# Side-chain preferences at an antibody interface with a Pantoea type III secretion protein

The target is a type III secretion protein from Pantoea: MREINQTEISAVSGAGLTEFIGNVNDALTQVSALFDNTVKSLAESTVIQDEIALSYKAFGLSVAKTLLSAFSGFLAKLAA

The starting binder is an antibody Fv: VH: EVTLKESGPALVKPTQTLTLTCTFSGFSLSDDDVFAGWIRQPPGKALEWLANIIAKDIKRYNPSLKNRLTISKDTSKNQVVLTMTNMDPVDTATYYCARIYAGAIDVWGQGTMVTVSS VL: DIQMTQSPSSLSASVGDRVTITCLASEDVLFLLAWYQQKPGKAPKLLIYAIDILESGVPSRFSGSGSGTDYTLTISSLQPEDFATYYCQQSLSSPFTFGGGTKVEIK

Co-folded model of the target and the binder:
């Protein structure tokens, strides 16, 4: 769990909260689309070296997507 | 075969408002995971991102130009419109329309040169 | 704002040379790093997205690498058609900033 620093506290409590949430959701959208494309490429691949590389990329993207989703949900609760 | 075409004036006087229209062909702007946007490039200078719009009315603007920019989407015409107020000679640039997908601009328009003459 | 620092700003090279262009981000960009090629008078075109994935139709002499904040575009054997300006871009956080560009010129 990453400790919330003073800059993040200011973003949550100020007029910039909506903009910050928007940036997190934009990143989630882009990472999600990239993850989907990577899984699609993995499913279509027949070369073992490519399958290994795409699997590592898909795993990294799934972690990033999960963390962004969790952070987006946390920020939405703080804005409520 | 997705294409983007910018249209608008080539010449604008200082203080006037620039309106640029981007027309998409071969792709629908109703897709939720795709951004449409605008980038500019002053002659001999680097690319500068201006604005993005995604499904419905989710809009993002370059903060250095935030109060001057408005982006909108008309899905029935498959168009994205950029408006930039209070034009100045330093805003002289080629303006590009863009489709953004999966973290990259995968389709660029040809660009339209806009000159702001004092 | 995530700053993208691109180096060198220009380079001269001969056909057949290995060319390396560096892009430094002020923060981790979580795979959302792309490279574009722009020839004079033309719109940019996408070369590489997600750090190291080649766009369809891009020659295999182009490759991308990097992680965290340090990213590299490599042209393994420079061809005459590769003389252009190259830009990196992050798409993690608005504003979606570009690097300052690297002009690759014939020696």
């Amino acid at each position: 769990m990453r400790e919330i620093n003073q800059t993040e506290i200011s973003a949550v409590s100020g007029a910039g909260l909506t903009e910050f949430i928007g940036n997190v959701n934009d990143a989630l959208t882009q990472v999600s689309a990239l993850f989907d494309n990577t899984v699609k490429s993995l499913a279509e691949s027949t070369v073992i070296q490519d399958e290994i590389a795409l699997s590592y990329k898909a795993f990294g993207l799934s972690v990033a997507k999960t963390l962004l989703s969790a952070f987006s949900g946390f920020l939405a609760k703080l804005a409520a | 075969e997705v294409t983007l075409k910018e249209s608008g004036p080539a010449l604008v006087k200082p203080t006037q408002t620039l309106t640029l229209t981007c027309t998409f062909s071969g792709f629908s702007l109703s897709d939720d995971d795709v951004f449409a946007g605008w980038i500019r490039q002053p002659p001999g200078k680097a690319l500068e991102w201006l604005a993005n719009i995604i499904a419905k009315d989710i809009k993002r603007y370059n903060p250095s130009l935030k109060n001057r920019l408005t982006i909108s989407k008309d899905t029935s015409k498959n168009q994205v419109v950029l408006t930039m107020t209070n034009m100045d000679p330093v805003d002289t640039a080629t303006y590009y329309c863009a489709r953004i997908y999966a973290g990259a601009i995968d389709v660029w328009g040809q660009g339209t040169m806009v000159t702001v003459s004092s | 704002d995530i700053q993208m620092t691109q180096s060198p700003s220009s380079l001269s090279a001969s056909v057949g040379d290995r060319v390396t262009i560096t892009c430094l981000a002020s923060e981790d960009v979580l795979f959302l790093l792309a490279w574009y090629q722009q020839k004079p008078g033309k719109a940019p075109k996408l070369l590489i997205y997600a750090i190291d994935i080649l766009e369809s139709g891009v020659p295999s002499r182009f490759s991308g690498s990097g992680s965290g904040t340090d990213y590299t575009l490599t042209i393994s054997s420079l061809q005459p058609e590769d003389f252009a300006t190259y830009y990196c871009q992050q798409s993690l956080s608005s504003p979606f900033t570009f690097g300052g560009g690297t002009k690759v010129e014939i020696k």

Heavy- and light-chain residues carry the prefixes H: and L:, target residues carry none, and numbering is sequential along each chain. All structures and outcomes are predicted, and none rests on measured binding.

The site is helical. The heavy chain meets the stretch from Gly22 to Asn37, while the light chain spans Gln30, Val31 and Leu34 and a second stretch around Lys57 and Leu61. Each mutant is compared with the parent sequence, the best design up to that point.

## CDR-H3 and the Lys57 surface

With H:Tyr101Val and H:Gly103Tyr applied, predicted binding is greatly reduced. In the parent's CDR-H3, H:Tyr101 lies against Ala33 and hydrogen-bonds to Asn37, while the H:Gly103 backbone bonds to Gln30. The mutant cannot be placed reliably, so a lost hydroxyl and crowding near Gln30 are only possible causes.

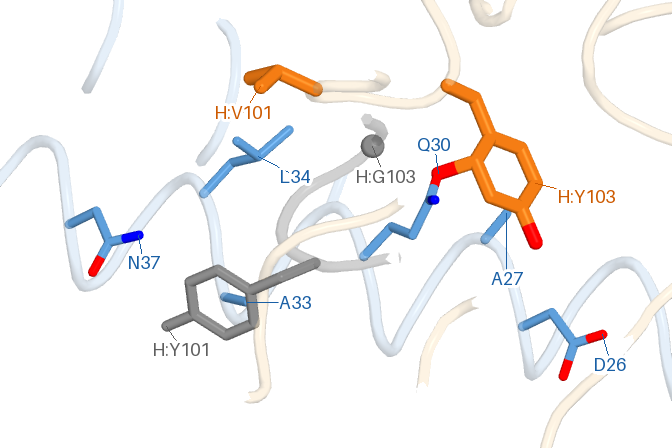
H:Tyr101Val and H:Gly103Tyr near Gln30, Ala33 and Asn37, with old side chains gray, new ones orange and target residues blue. Each close-up shows one of several predicted models, with close polar atoms joined by dashes; only those that persist from model to model count as bonds in the text.

Relative to the parent sequence, L:Phe31Trp with L:Asp52Tyr makes the modelled interaction much weaker. L:Phe31 originally rests on Gly60 and Leu61, and L:Asp52 forms a salt bridge with Lys57. No dependable complex emerges, but tyrosine removes the complementary charge and tryptophan may be too large.

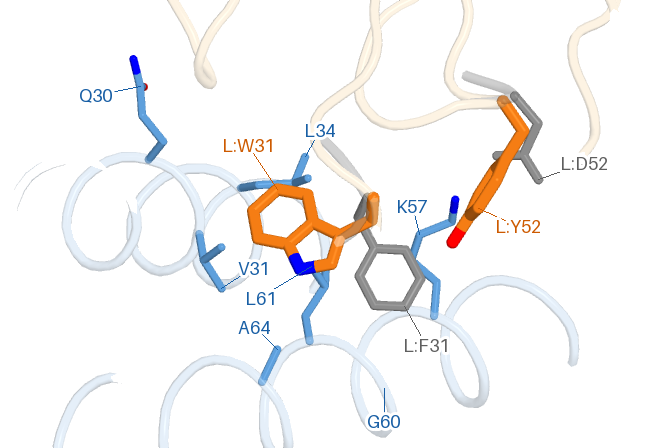
L:Phe31Trp and L:Asp52Tyr, overlaid on the parent pose, near Lys57, Gly60 and Leu61.

## CDR-H1 and its partners across the site

Introducing H:Phe35His brings a decline in predicted binding. The phenyl ring packs against Asp26 and Thr29, which the smaller, more polar imidazole may cover less well, although the mutant's orientation is uncertain.

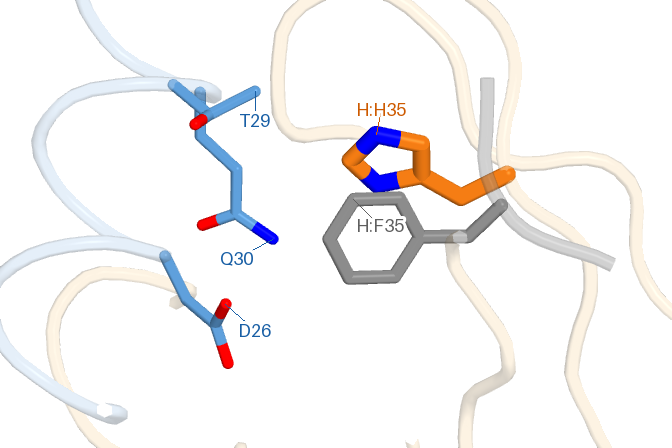
H:Phe35His beside Asp26, Thr29 and Gln30.

With H:Asp33Tyr and L:Ile53Tyr applied, predicted binding is greatly enhanced, and this mutant becomes the parent sequence. Where aspartate only grazes Thr29 and Ala33, H:Tyr33 lies along Ser32, Ala33 and Asp36 and hydrogen-bonds to Asp36. In CDR-L2, L:Tyr53 keeps the packing against Lys57 and adds a bond to Thr38. Elsewhere, L:Leu32 reaches Ala27 and L:Ser94 bonds to Asn23, while H:Ala102 leaves Ala33. Both tyrosines plausibly help by pairing a broad ring with a hydroxyl, but their shares cannot be separated here.

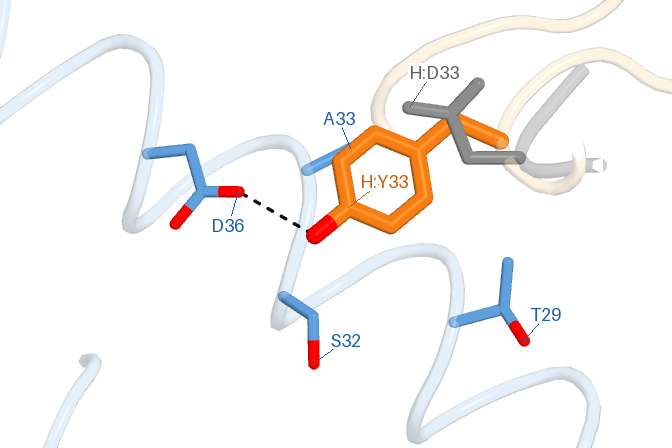
H:Asp33Tyr beside Thr29, Ser32, Ala33 and Asp36.

Against this new parent, H:Arg60Asn with L:Phe31His makes the computed interaction much weaker, leaving no credible binding geometry. Asparagine cannot reproduce the salt bridge from H:Arg60 to Asp26 and may fall short of the Gly22 backbone. Histidine probably suits the largely nonpolar patch of Gly60, Leu61 and Ala64 less well than phenylalanine.

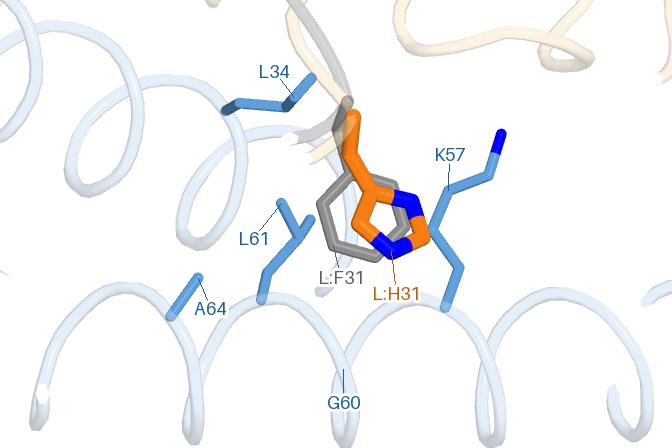
L:Phe31His near Lys57, Gly60, Leu61 and Ala64.

Introducing H:Phe35Tyr and L:Tyr53Trp lowers predicted binding. H:Tyr35 gains a hydrogen bond to Asp26 but stops packing against Gln30, while L:Trp53 trades the Thr38 bond for packing against Thr38 and Leu54. H:Arg60 gains polar contacts with Glu19 and Asn23, and a backbone bond to Gln30 passes from H:Ala102 to L:Ser91, while CDR-L1 loses contact with Lys57 and Leu68. The new contacts apparently fail to repay those displaced.

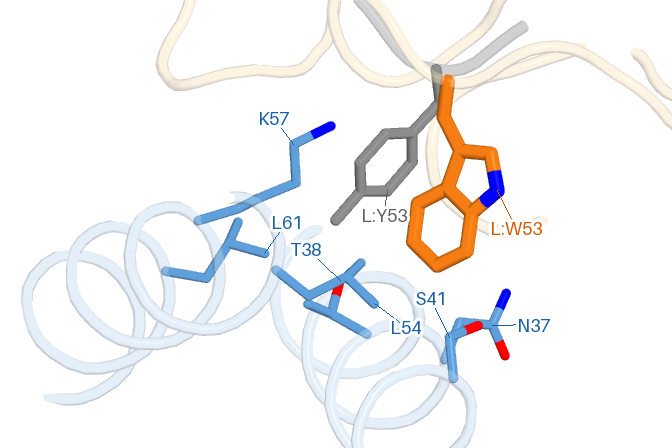
L:Tyr53Trp near Thr38, Leu54 and Lys57.

With H:Tyr33Thr and H:Phe35His applied, binding is expected to fall sharply. Threonine makes no persistent contact, presumably lacking the reach to Asp36, and H:His35 replaces ring packing with a hydrogen bond to Gln30. The light chain also loses its hold on Asn23 and Ala27. Histidine alone costs less in the starting design, which suggests that H:Tyr33 matters.

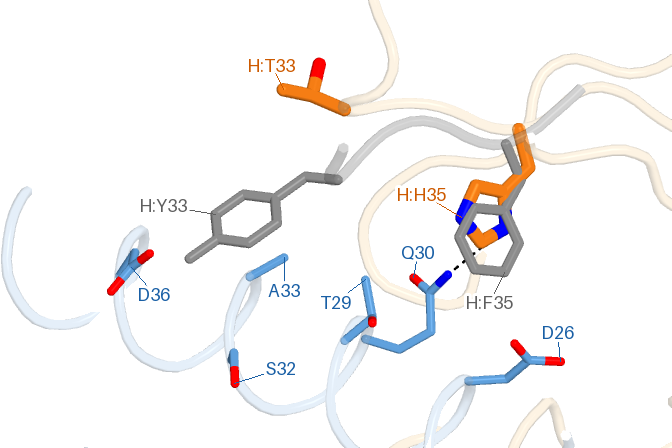
H:Tyr33Thr and H:Phe35His near Thr29, Gln30, Ala33 and Asp36.

Relative to the parent sequence, H:Tyr33Asp with L:Asp52Ser makes the predicted interaction much weaker. The complex is poorly defined, but the pair removes both the ring beside Asp36 and the charge facing Lys57. Repulsion between H:Asp33 and Asp36 may add to the cost.

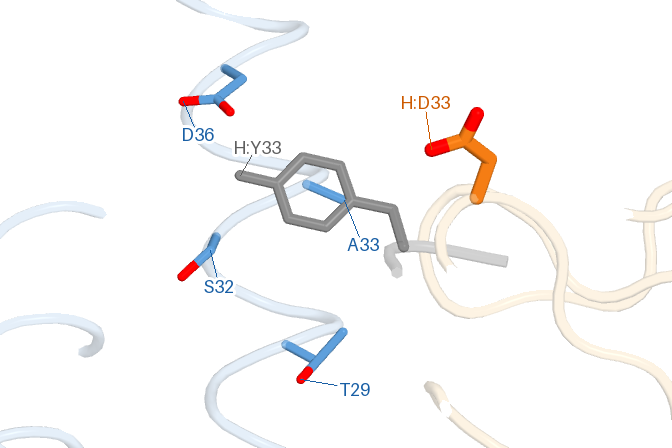
H:Tyr33Asp, overlaid on the parent pose, near Ser32, Ala33 and Asp36.

Introducing H:Tyr33Phe and H:Tyr101Phe produces a steep decline in modelled binding, with no trustworthy placement. Both rings remain, and only the hydroxyls are removed. At least one of the hydrogen bonds to Asp36 and Asn37 therefore seems important.

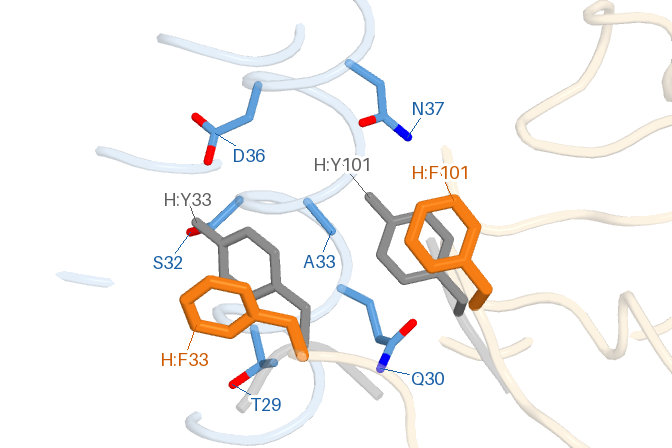
H:Tyr33Phe and H:Tyr101Phe, overlaid on the parent pose, near Ala33, Asp36 and Asn37.

With H:Phe35His and L:Ser94Gly applied, predicted binding is reduced. Histidine bonds to Thr29 and Gln30 in place of the phenyl packing, and glycine in CDR-L3 keeps only the backbone bond to Asn23. H:Arg60 gains contacts with Glu19, while L:Leu30 leaves Leu68. Hydrogen bonds again appear a poor exchange for the fit of H:Phe35, although losing the serine may contribute.

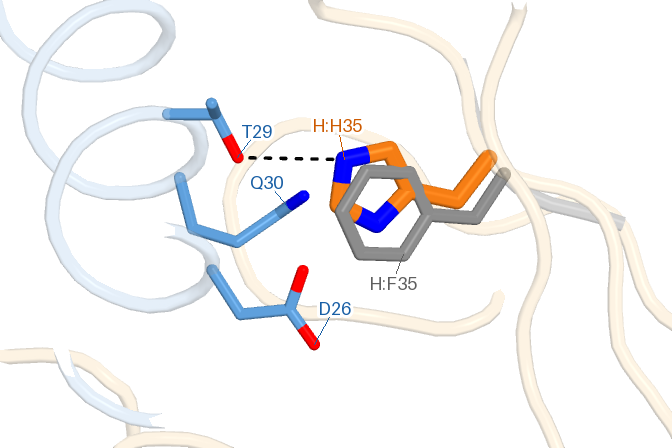
H:Phe35His with Asp26, Thr29 and Gln30.

## The centre around Gln30 and Leu34

Compared with the parent sequence, L:Ala50Glu makes the computed interaction much weaker. Alanine sits against Leu34 while its backbone bonds to Lys57. Although that lysine offers an opposite charge, the mutant finds no convincing arrangement, perhaps because a long, charged side chain cannot fit beside Leu34.

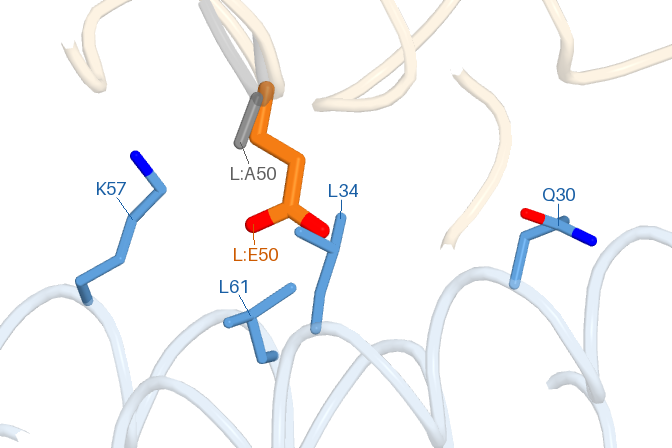
L:Ala50Glu, overlaid on the parent pose, near Leu34, Lys57 and Leu61.

Introducing H:Ala102Gln improves predicted binding, and the substitution is carried forward. Glutamine preserves the backbone bond to Gln30 and the Leu34 contact, extends over Ala33 and Asn37, and hydrogen-bonds to Asn37. Its methylene groups and terminal amide seem suited to this mixed nonpolar and polar surface, even though H:Tyr101 gives up its own packing there.

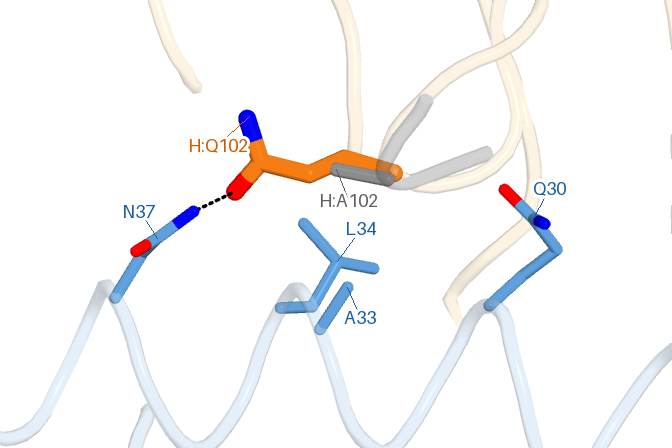
H:Ala102Gln beside Gln30, Ala33, Leu34 and Asn37.

With L:Leu32Ile and L:Asp52Gln applied to the updated parent, modelled binding is greatly reduced and the geometry becomes uncertain. Branching nearer the backbone may spoil the fit of L:Leu32 against Ala27, Gln30 and Val31, and neutral glutamine cannot form the Lys57 salt bridge.

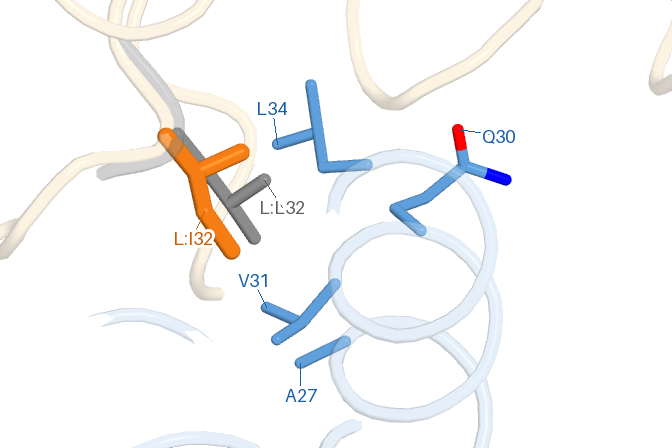
L:Leu32Ile, overlaid on the parent pose, near Ala27, Gln30 and Val31.

Relative to the parent sequence, H:Gly103Gln with L:Tyr49Leu makes the predicted interaction much weaker. In the parent, the glycine backbone bonds to Gln30 and the framework tyrosine covers Leu34. Without a reliable mutant structure, crowding at the former and lost aromatic packing at the latter remain conjectures.

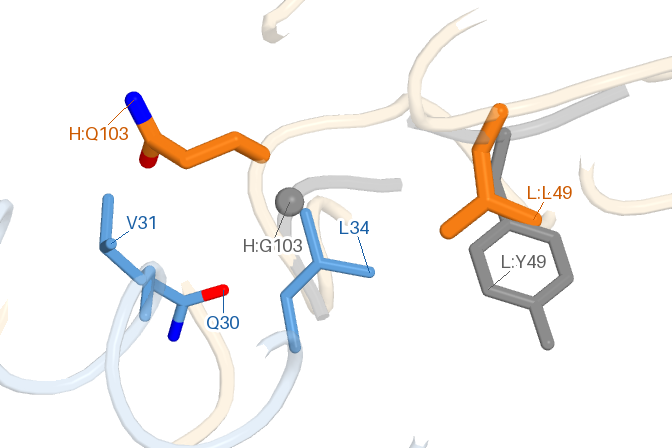
H:Gly103Gln and L:Tyr49Leu near Gln30, Val31 and Leu34.

Introducing L:Leu32Lys and L:Tyr49Arg gives a large decline in expected binding, and no clear binding mode. Both substitutions put positive charge where the parent contacts hydrophobic Val31 and Leu34, and burying it would probably be costly.

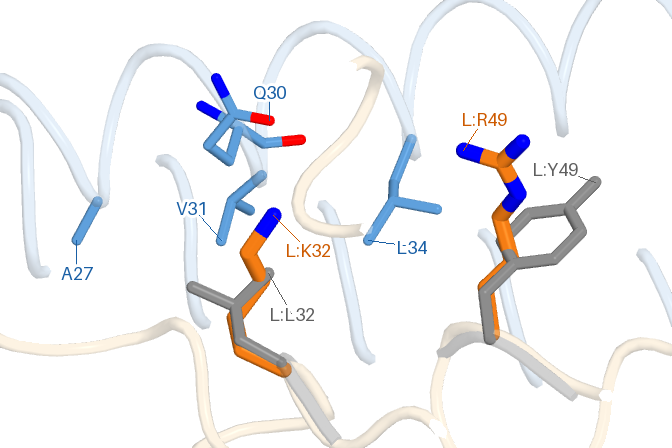
L:Leu32Lys and L:Tyr49Arg, overlaid on the parent pose, near Ala27, Val31 and Leu34.

## Polar contacts at Lys57, Asn23 and Asp26

With L:Asp52Ser and L:Ser93Gln applied, predicted binding is greatly reduced and the complex is ill defined. Since L:Ser93 only brushes Asn23, loss of the Lys57 salt bridge is the likelier cause, although L:Asp52 is never changed alone.

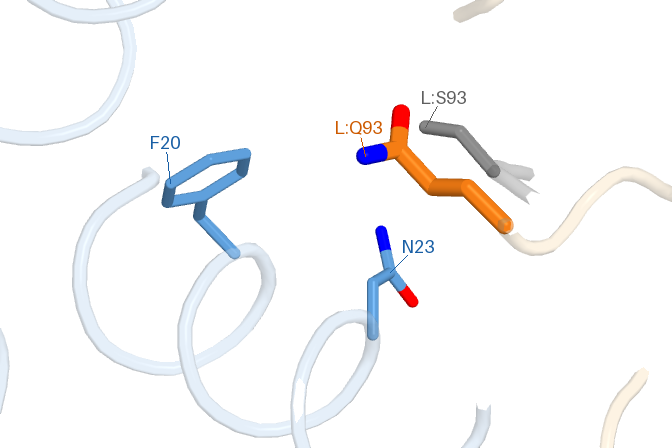
L:Ser93Gln near Phe20 and Asn23.

Relative to the parent sequence, H:Ile54Asn with H:Ile58Glu makes the modelled interaction stronger, and both are retained. Neither CDR-H2 isoleucine has a lasting target contact. H:Asn54 now hydrogen-bonds to Asp26, and H:Tyr33 gains packing against Thr29 and a backbone bond to Gln30. H:Glu58 brings a like charge close to Asp26, so its contacts do not explain the gain, and it may merely be tolerated.

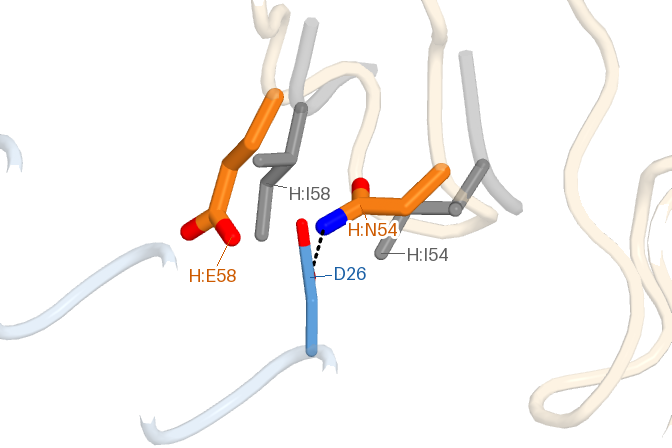
H:Ile54Asn and H:Ile58Glu beside Asp26.

## The interface as a whole

The best design carries H:Asp33Tyr, H:Ile54Asn, H:Ile58Glu, H:Ala102Gln and L:Ile53Tyr. Its interface is modelled with confidence, and its predicted binding is far better than that of the start.

Its sequence is: VH: EVTLKESGPALVKPTQTLTLTCTFSGFSLSDDYVFAGWIRQPPGKALEWLANINAKDEKRYNPSLKNRLTISKDTSKNQVVLTMTNMDPVDTATYYCARIYQGAIDVWGQGTMVTVSS VL: DIQMTQSPSSLSASVGDRVTITCLASEDVLFLLAWYQQKPGKAPKLLIYAIDYLESGVPSRFSGSGSGTDYTLTISSLQPEDFATYYCQQSLSSPFTFGGGTKVEIK

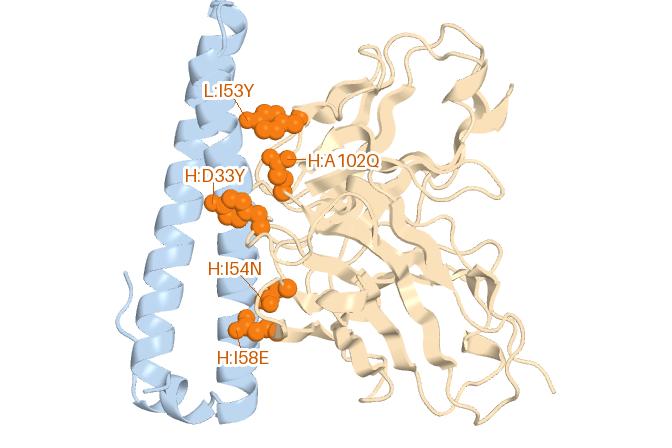
The final complex, with the target pale blue, the binder pale orange and side chains that differ from the start as orange spheres.

The predictions favor side chains that both pack and hydrogen-bond near Asp36, Asn37 and Thr38, namely H:Tyr33, H:Gln102 and L:Tyr53, with H:Tyr101 also bonding to Asn37. They favor complementary charges, L:Asp52 for Lys57 and H:Arg60 for Asp26, with H:Asn54 as a further polar partner. Nonpolar packing is best served by H:Phe35 at Thr29, L:Phe31 at Leu61, L:Leu32 at Val31 and L:Tyr49 at Leu34. Small residues appear preferable at L:Ala50 and H:Gly103, where the backbone meets the target.

The predictions disfavor charge beside Val31 and Leu34, loss of either salt bridge, more polar rings in place of H:Phe35, and removal of the H:Tyr33 and H:Tyr101 hydroxyls together. Only the preferences at H:Phe35, L:Ala50 and H:Gln102 rest on single substitutions, and the others are inferred from pairs.